Editing a minibinder against 8-oxo-dGTP diphosphatase

The target is 8-oxo-dGTP diphosphatase from Legionellales.

Target sequence: MASTSQVSVAIGVIRQDASILVTRRLPSVDCPNLWEFPGGKMQQHETVEAGLARELYEEINIQVVSCRPVVQFRHVYSHAIVTAYVYLIQHYLGEPKSIEGQQMQWVTLEEILDLNMLDANKVIISQL

Starting minibinder: MTMLEAWDKLEELGWDIDPSEFKQQSPNVSSVAGYNEDGDKATIYQEYDPNKPVKVKIVIEKA

Modelled complex:
């Protein structure tokens, strides 16, 4: 049995023209007030596609129709190994809106450079 | 080359890449695959190394 916890997260890159949707972490959570791409922890036995669809519906009220992988990466933190599955959302239904209270913003890749983002987002941005 | 670029290239060449064929090959290597009309299989491998650019490789297996 591993002594380090394993966490899988599903992350969605949502584009509208030249802009990408980002959300801001709440003040009450770890790494507060940093900007990130929407997503969250996958449940046990959940496929990446199912986890992605569920998280995006819960956070920003969209139904994912089609997506394709951007990058998968892992990072070892002091007490956890995080595996991130990052997908481009090609088609979705509904209009994105913040369900969980996070700030939500459409930004270009140039504008992302001026945002205070989670460090892991650099990997994602490099693949877009 | 990125995963998105590899995917687009293969679709242009006639492969139908299937996101449900995603596989975690090892802790740092993942893949997705698909087939063309001749039954040839294309697999796109992605390797993550935190100290290097993300590496993407396409492997074709003829039917």
């Amino acid at each position: 049995m591993a002594s380090t916890s394993q966490v899988s997260v599903a992350i969605g890159v949502i584009r509208q023209d030249a802009s990408i949707l980002v959300t801001r972490r709440l003040p009450s959570v770890d790494c507060p007030n940093l900007w990130e791409f929407p997503g969250g922890k996958m449940q046990q036995h959940e496929t990446v596609e199912a986890g992605l669809a569920r998280e995006l519906y819960e956070e920003i009220n969209i139904q994912v129709v089609s997506c394709r992988p951007v990058v998968q990466f892992r990072h070892v933190y002091s007490h956890a190994i995080v595996t991130a599955y990052v997908y481009l959302i090609q088609h979705y239904l509904g209009e994105p809106k913040s369900i969980e209270g996070q700030q939500m913003q459409w930004v270009t890749l140039e504008e992302i450079l001026d945002l205070n983002m989670l460090d892991a987002n650099k990997v994602i941005i490099s693949q877009l | 080359m990125t995963m998105l670029e590899a995917w687009d290239k293969l679709e242009e060449l006639g492969w139908d890449i299937d996101p449900s064929e995603f596989k975690q090959q090892s802790p740092n290597v993942s893949s997705v695959a698909g087939y063309n009309e001749d039954g040839d299989k294309a697999t796109i491998y992605q390797e993550y190394d935190p100290n290097k650019p993300v590496k993407v490789k396409i492997v074709i297996e003829k039917a």

All structures and effects here come from a prediction model rather than from measurement, and real binding may differ.

The first mutant is Leu4Ala + Pro19Lys + Val54Ala. Leu4, in the binder's helix, rests against the target's Arg68, Val70 and Leu88. Of the two loop residues, Pro19 grazes the target's Glu49 and Cys67, and Val54 meets its Gln127. The mutant is predicted to bind far more weakly than the starting design, which stays the parent. The model finds no reliable placement for it. Trimming two hydrophobic side chains to alanine plausibly removes needed packing, but the new lysine could also be responsible.

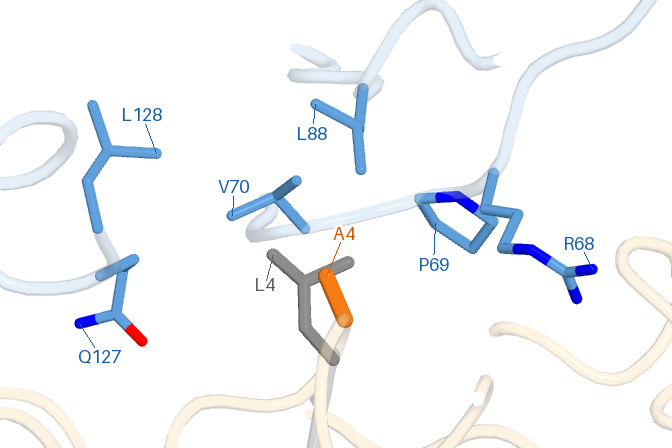
Leu4Ala near the target's Arg68, Val70 and Leu88, with the old side chain in gray, the new one in orange and target residues in blue. The close-ups each come from a single predicted structure, whose polar contacts are dashed; a bond that most other predictions lack is treated as absent in the text.

Trp7Glu changes a helix residue whose ring lies against the target's Arg68 and Pro69. Predicted binding is much weaker, with no dependable binding position, and Trp7 stays. Glutamate could in principle pair with the arginine, but this spot seems to need the broad surface of a ring that can cover both residues.

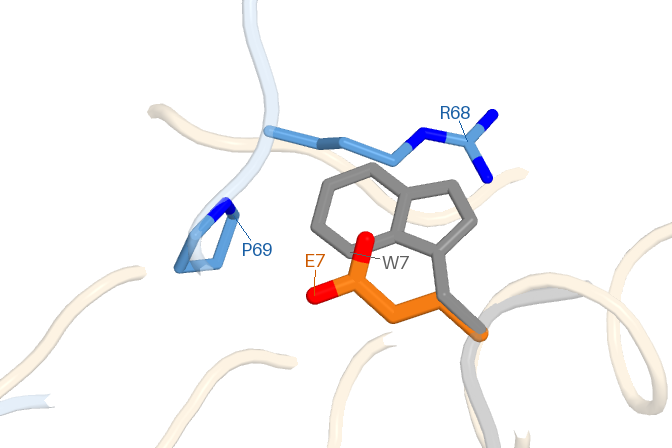
Trp7Glu with the target's Arg68 and Pro69.

Gln24Glu alters a loop residue that hydrogen bonds to the target's Gln72 and Tyr85. This mutant is predicted to bind more tightly and becomes the parent. Glu24 forms a salt bridge with the target's Arg74, and the binder's Phe22 gains contact with the target's Tyr87. The side chain keeps nearly the same shape, so the benefit probably comes from placing a negative charge within reach of the arginine.

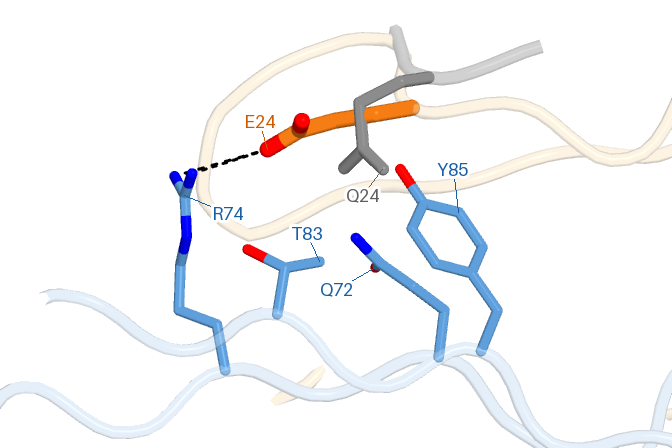
Gln24Glu among the target's Gln72, Arg74 and Tyr85.

Val54Ile adds a carbon to the loop side chain that leans on the target's Gln127. Predicted binding is essentially unchanged, so the parent keeps valine. Isoleucine touches the same glutamine, and either branched hydrophobic residue appears to suit the spot.

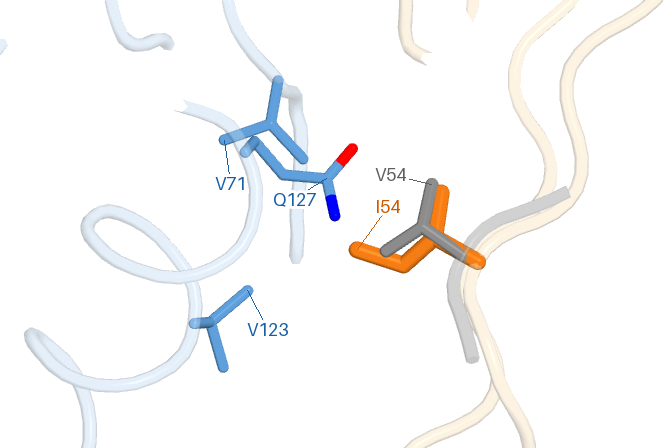
Val54Ile near the target's Val71, Val123 and Gln127.

Next comes Ile17Leu + Phe22Trp + Val54Ile. Ile17 is a strand residue with no lasting hold on the target, Phe22 nestles among the target's Pro69, Gln72, Tyr85 and Tyr87, and Val54 touches Gln127. The combination is predicted to bind more tightly, and all three edits carry forward. Trp22 extends to the target's Val71 and Val86, Leu17 stays off the interface, and Ile54 keeps Gln127, though the binder's Thr2 loses it. The larger ring is a tempting explanation, but this mutant cannot separate it from the other edits.

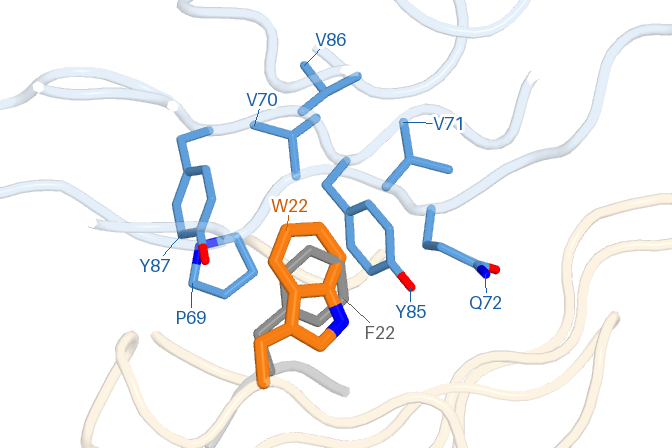
Phe22Trp among the target's Pro69, Val71, Gln72, Tyr85, Val86 and Tyr87.

Trp22Phe reverses one of those edits, replacing the ring that spans the target's Pro69, Val71, Gln72, Tyr85, Val86 and Tyr87. The mutant is predicted to bind about as tightly as the parent, which retains Trp22. Phenylalanine gives up Val71 and Val86 at no evident cost. The previous gain may therefore owe more to Leu17 or to the combination, in a way the contacts do not explain.

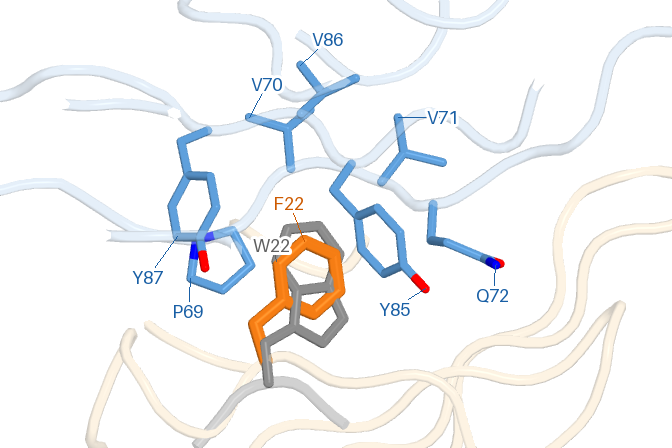
Trp22Phe with the target's Pro69, Val71, Gln72, Tyr85, Val86 and Tyr87.

In Glu11Tyr + Glu24Leu + Gln46His, the helix residue Glu11 starts out in a salt bridge with the target's Arg68, while Glu24 only brushes Gln72 and Tyr85 in this parent. Gln46, on a binder strand, lies against the target's Val71 and Gln72 and hydrogen bonds to the backbone of Gln72. The model predicts weaker binding, and the edits are dropped. Tyr11 has no regular partner, Leu24 remains marginal, and His46 keeps the packing without the hydrogen bond. Losing that bond or either negative charge could account for the decline.

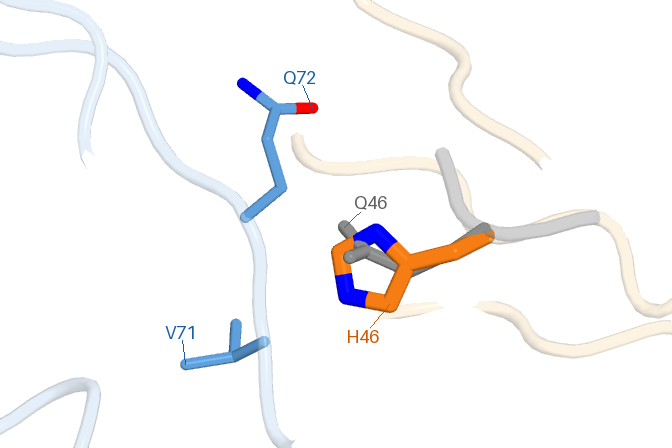
Gln46His beside the target's Val71 and Gln72.

Trp15Phe + Ala33Gly + Lys55Ile changes one loop residue and two strand residues, none in consistent contact with the target. Binding is predicted to be tighter, making this the new parent. The replacements also stay off the interface, so contacts offer no explanation. An effect on the binder's own fold is possible.

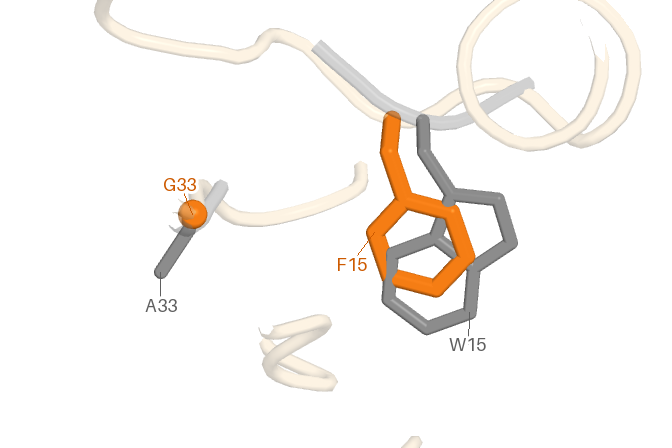
Trp15Phe and Ala33Gly, with no target residue close enough to show.

The next mutant is Pro19Phe + Asn28Tyr + Ile54Trp, all in binder loops. Pro19 sits against the target's Cys67 and makes a backbone hydrogen bond to Tyr87, Asn28 skims Arg74, and Ile54 meets Gln127. It is predicted to bind much more weakly, and the parent stands. Phe19 touches Glu49, Cys67 and Tyr87 but lacks the hydrogen bond, Tyr28 finds no partner, and Trp54 moves over to the target's Val71 and Val123. The binder's Ser20 loses a hydrogen bond to Glu49, and Trp22 loses Tyr85. Despite a new hydrogen bond from the binder's Ser30 to Gln72, the bulky rings together seem to unsettle the fit.

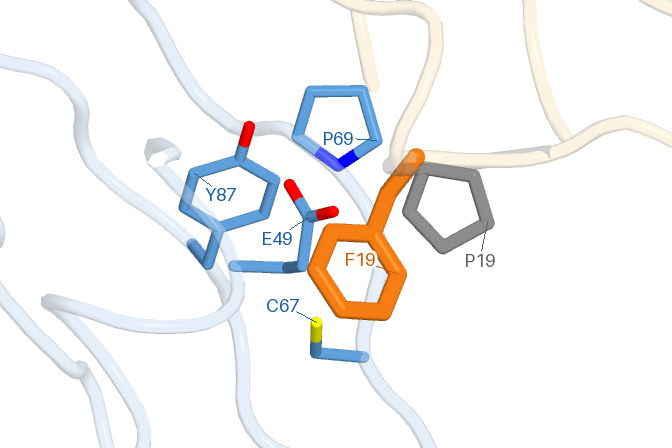
Pro19Phe near the target's Glu49, Cys67 and Tyr87.

Asp16Thr removes a charge from a strand position that does not regularly touch the target. The prediction hardly moves, and Asp16 is kept. Threonine makes no lasting contact either, so the charge here probably matters little.

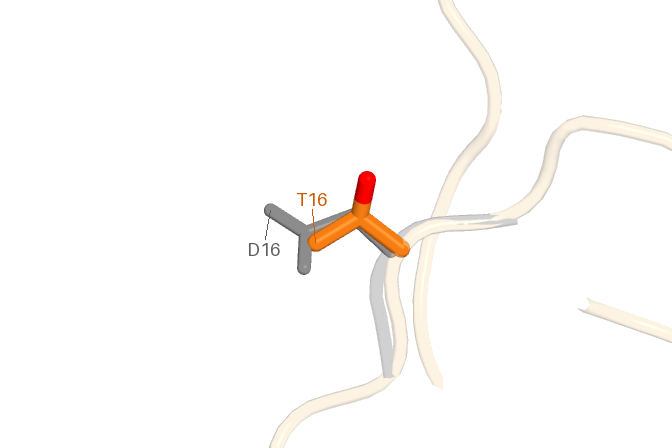
Asp16Thr, with no target residue near enough to draw.

Met3Ser + Glu11Lys + Pro19Glu edits the helix and a loop. Met3 covers the target's Pro69 and Val70, Glu11 pairs with Arg68, and Pro19 contacts Cys67 and Tyr87. Predicted binding falls steeply, the model cannot settle on a placement, and the mutant is set aside. Each edit has a plausible cost: serine offers little hydrophobic surface, lysine brings a positive charge toward Arg68, and glutamate brings a negative one toward the target's Glu49.

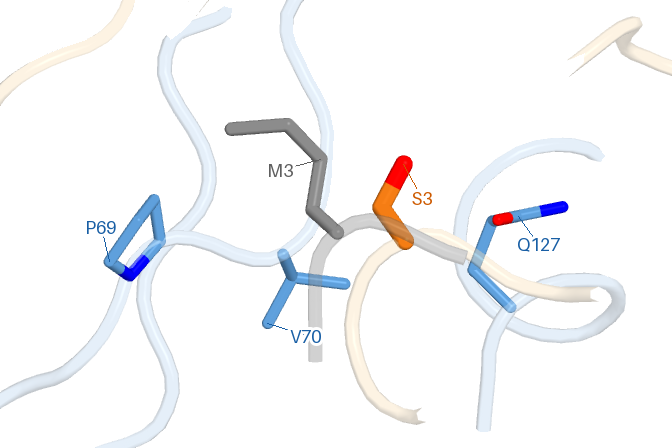
Met3Ser near the target's Pro69 and Val70.

Trp22Phe returns on the current parent, where tryptophan still spans the target's Pro69, Val71, Gln72, Tyr85, Val86 and Tyr87. Predicted binding is again about level, and tryptophan stays. Phenylalanine holds all of these except Val86, while the binder's Pro19 picks up Glu49. Either ring appears large enough for this patch.

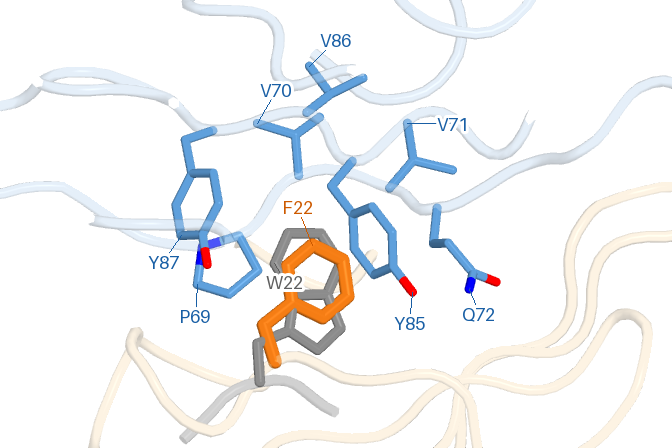
Trp22Phe in the current parent, surrounded by the target's Pro69, Val71, Gln72, Tyr85 and Tyr87.

Val32Leu lengthens a strand residue that touches the target's Pro69. The mutant is predicted to bind more weakly and is not kept. Leucine still reaches Pro69, but the binder's Leu4 loses Arg68, Ser20 loses its hydrogen bond to Glu49, and Trp22 loses Val86. These scattered losses suggest a snug space where a longer side chain nudges the binder out of position.

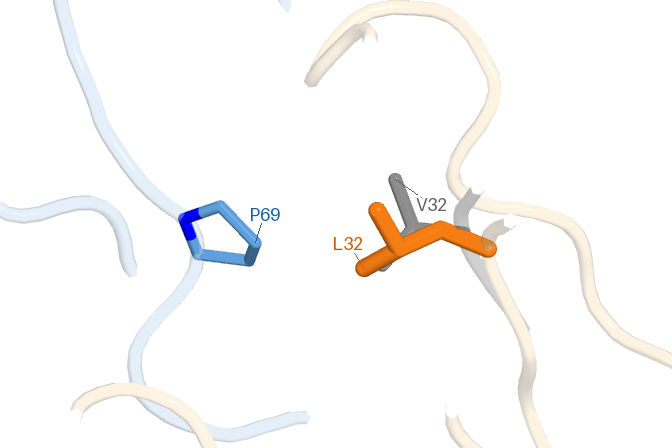
Val32Leu against the target's Pro69.

Ile54Asp puts a charge in place of the hydrophobic side chain resting on the target's Gln127. Weaker binding is predicted, so Ile54 remains. Aspartate scarcely reaches Gln127, and contacts shift elsewhere: the binder's Asn28 and Gln46 gain hydrogen bonds to the target's backbone and its Tyr48 meets Val71, while Gln46 loses its packing against Gln72. A charge is probably a poor match so near the target's nonpolar Val71 and Val123.

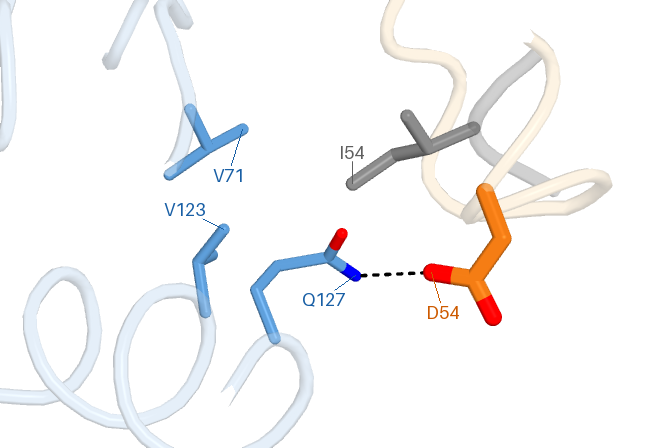
Ile54Asp near the target's Val71, Val123 and Gln127.

Glu11Leu replaces the helix glutamate that forms a salt bridge with the target's Arg68. This mutant is predicted to bind about as well as the parent, which keeps Glu11. Leucine has no regular target contact, while the binder's Leu4 gains a backbone hydrogen bond to Arg68 and Gln46 loses Val71. The salt bridge looks dispensable, perhaps because the binder's Asp8 also pairs with this arginine.

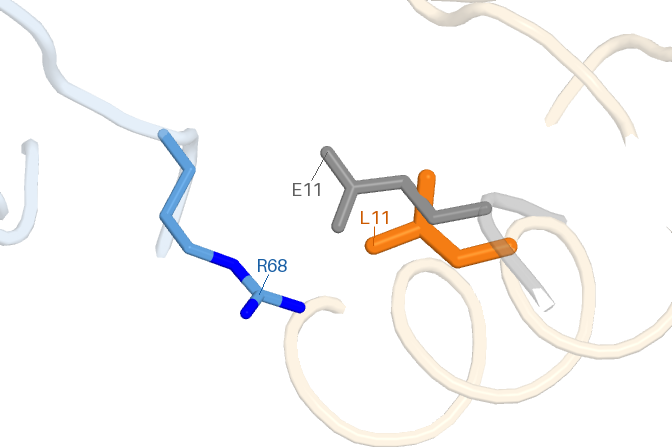
Glu11Leu beside the target's Arg68.

Glu11Met + Pro19Phe + Gln46His changes the binder's contacts with three parts of the target: Glu11 with Arg68, Pro19 with Cys67 and Tyr87, and Gln46 with Val71 and Gln72. The model predicts far weaker binding, and none of the edits is retained. Met11 makes no lasting contact, and Phe19 and His46 touch the target but lack the hydrogen bonds to Tyr87 and Gln72. Since leucine was tolerated at position 11, suspicion falls on the other two edits, though neither has been tested alone.

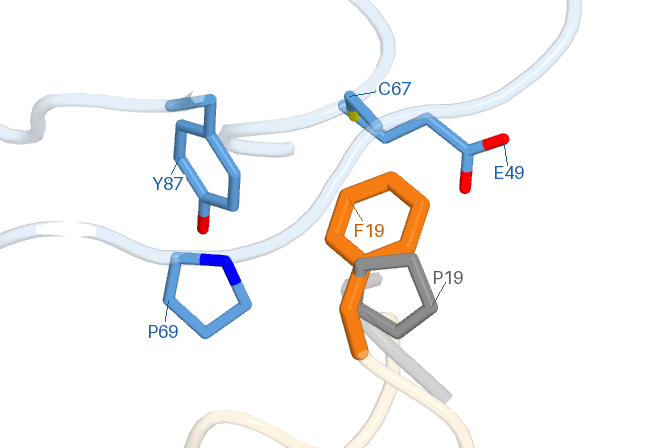
Pro19Phe with the target's Glu49, Cys67 and Tyr87.

Lys23Pro alters a loop residue next to Trp22 that has no stable contact with the target. It is predicted to bind more tightly and takes over as parent. Pro23 makes no contact itself, but the binder's Ser20 now forms backbone-to-backbone hydrogen bonds with the target's Val48 and Glu49, replacing its earlier bond, and Glu21 meets the target's Thr47. The binder's Pro19 loses Cys67, and its Asp18 moves away from the like-charged Glu49. Proline restricts the backbone and may hold the loop in a shape that fits better.

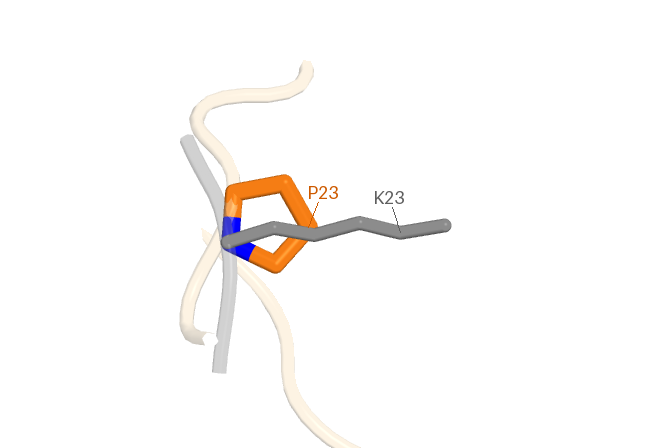
Lys23Pro, with no target residue close enough to appear.

In Trp7Leu + Asn28Tyr + Ile54Asn, the outgoing tryptophan covers the target's Arg68 and Pro69, Asn28 now hydrogen bonds to Arg74, and Ile54 touches Gln127. The mutant is predicted to bind far more weakly, with no trustworthy placement, and the parent is unchanged. The result echoes the earlier single edits that removed the ring at position 7 and made position 54 polar, although blame cannot be divided here.

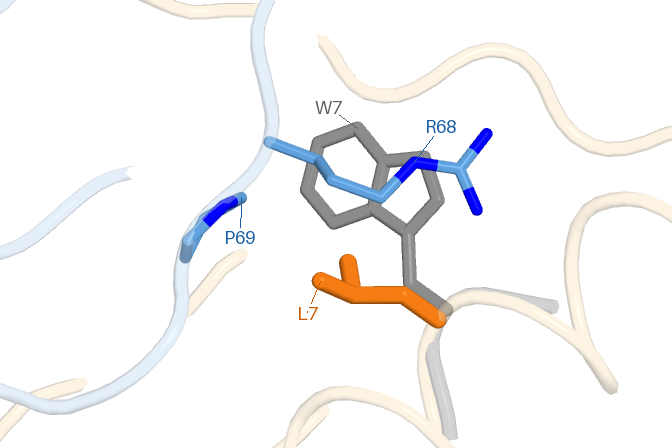
Trp7Leu with the target's Arg68 and Pro69.

Gln25Val changes a loop residue beside Glu24 that makes no sustained target contact. Tighter binding is predicted, and the edit is kept. Valine does not engage the target either, so the contacts leave the gain unexplained. Its branched side chain may limit the loop's movement.

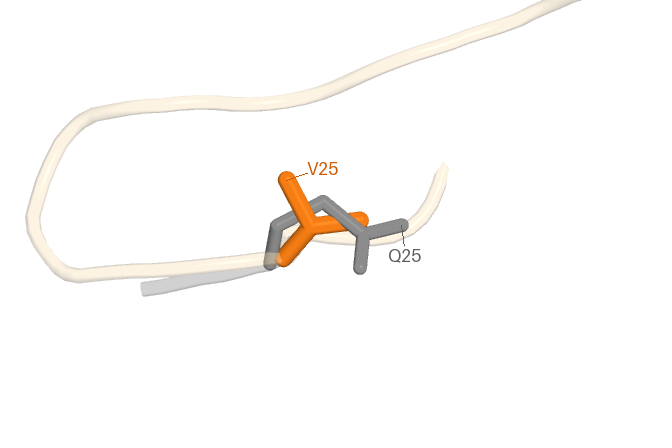
Gln25Val, with no target residue near enough to show.

This mutant is the best design overall, carrying Trp15Phe + Ile17Leu + Phe22Trp + Lys23Pro + Gln24Glu + Gln25Val + Ala33Gly + Val54Ile + Lys55Ile. It is predicted to bind far more tightly than the starting design, and the model is confident in its interface.

Final minibinder: MTMLEAWDKLEELGFDLDPSEWPEVSPNVSSVGGYNEDGDKATIYQEYDPNKPIIVKIVIEKA

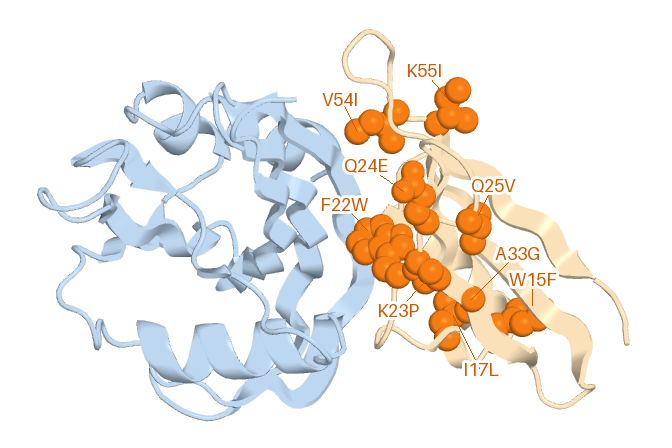
The final complex, with the target in pale blue, the binder in pale orange and the side chains that differ from the start as orange spheres.

The predictions favor a binder that covers the target's strand surface around Arg68 to Gln72 with well-fitted hydrophobic side chains. Trp7 over Arg68 and Pro69 has the strongest support, with Met3 and Leu4 alongside. Position 22 works with tryptophan or phenylalanine against Pro69, Tyr85 and Tyr87, position 32 prefers valine to leucine, and position 54 suits valine or isoleucine beside Gln127.

Among polar contacts, the predictions favor glutamate at position 24 near the target's Arg74, while the salt bridge from Glu11 to Arg68 is optional. Pro19 and Gln46 are worth keeping for their hydrogen bonds, though that evidence comes only from combined edits. Pro23 and Val25 help without touching the target, perhaps by shaping the loop. The changes to avoid are losing the ring at position 7, crowding position 32, putting an acid at position 54, and adding several bulky rings to the contacting loops at once.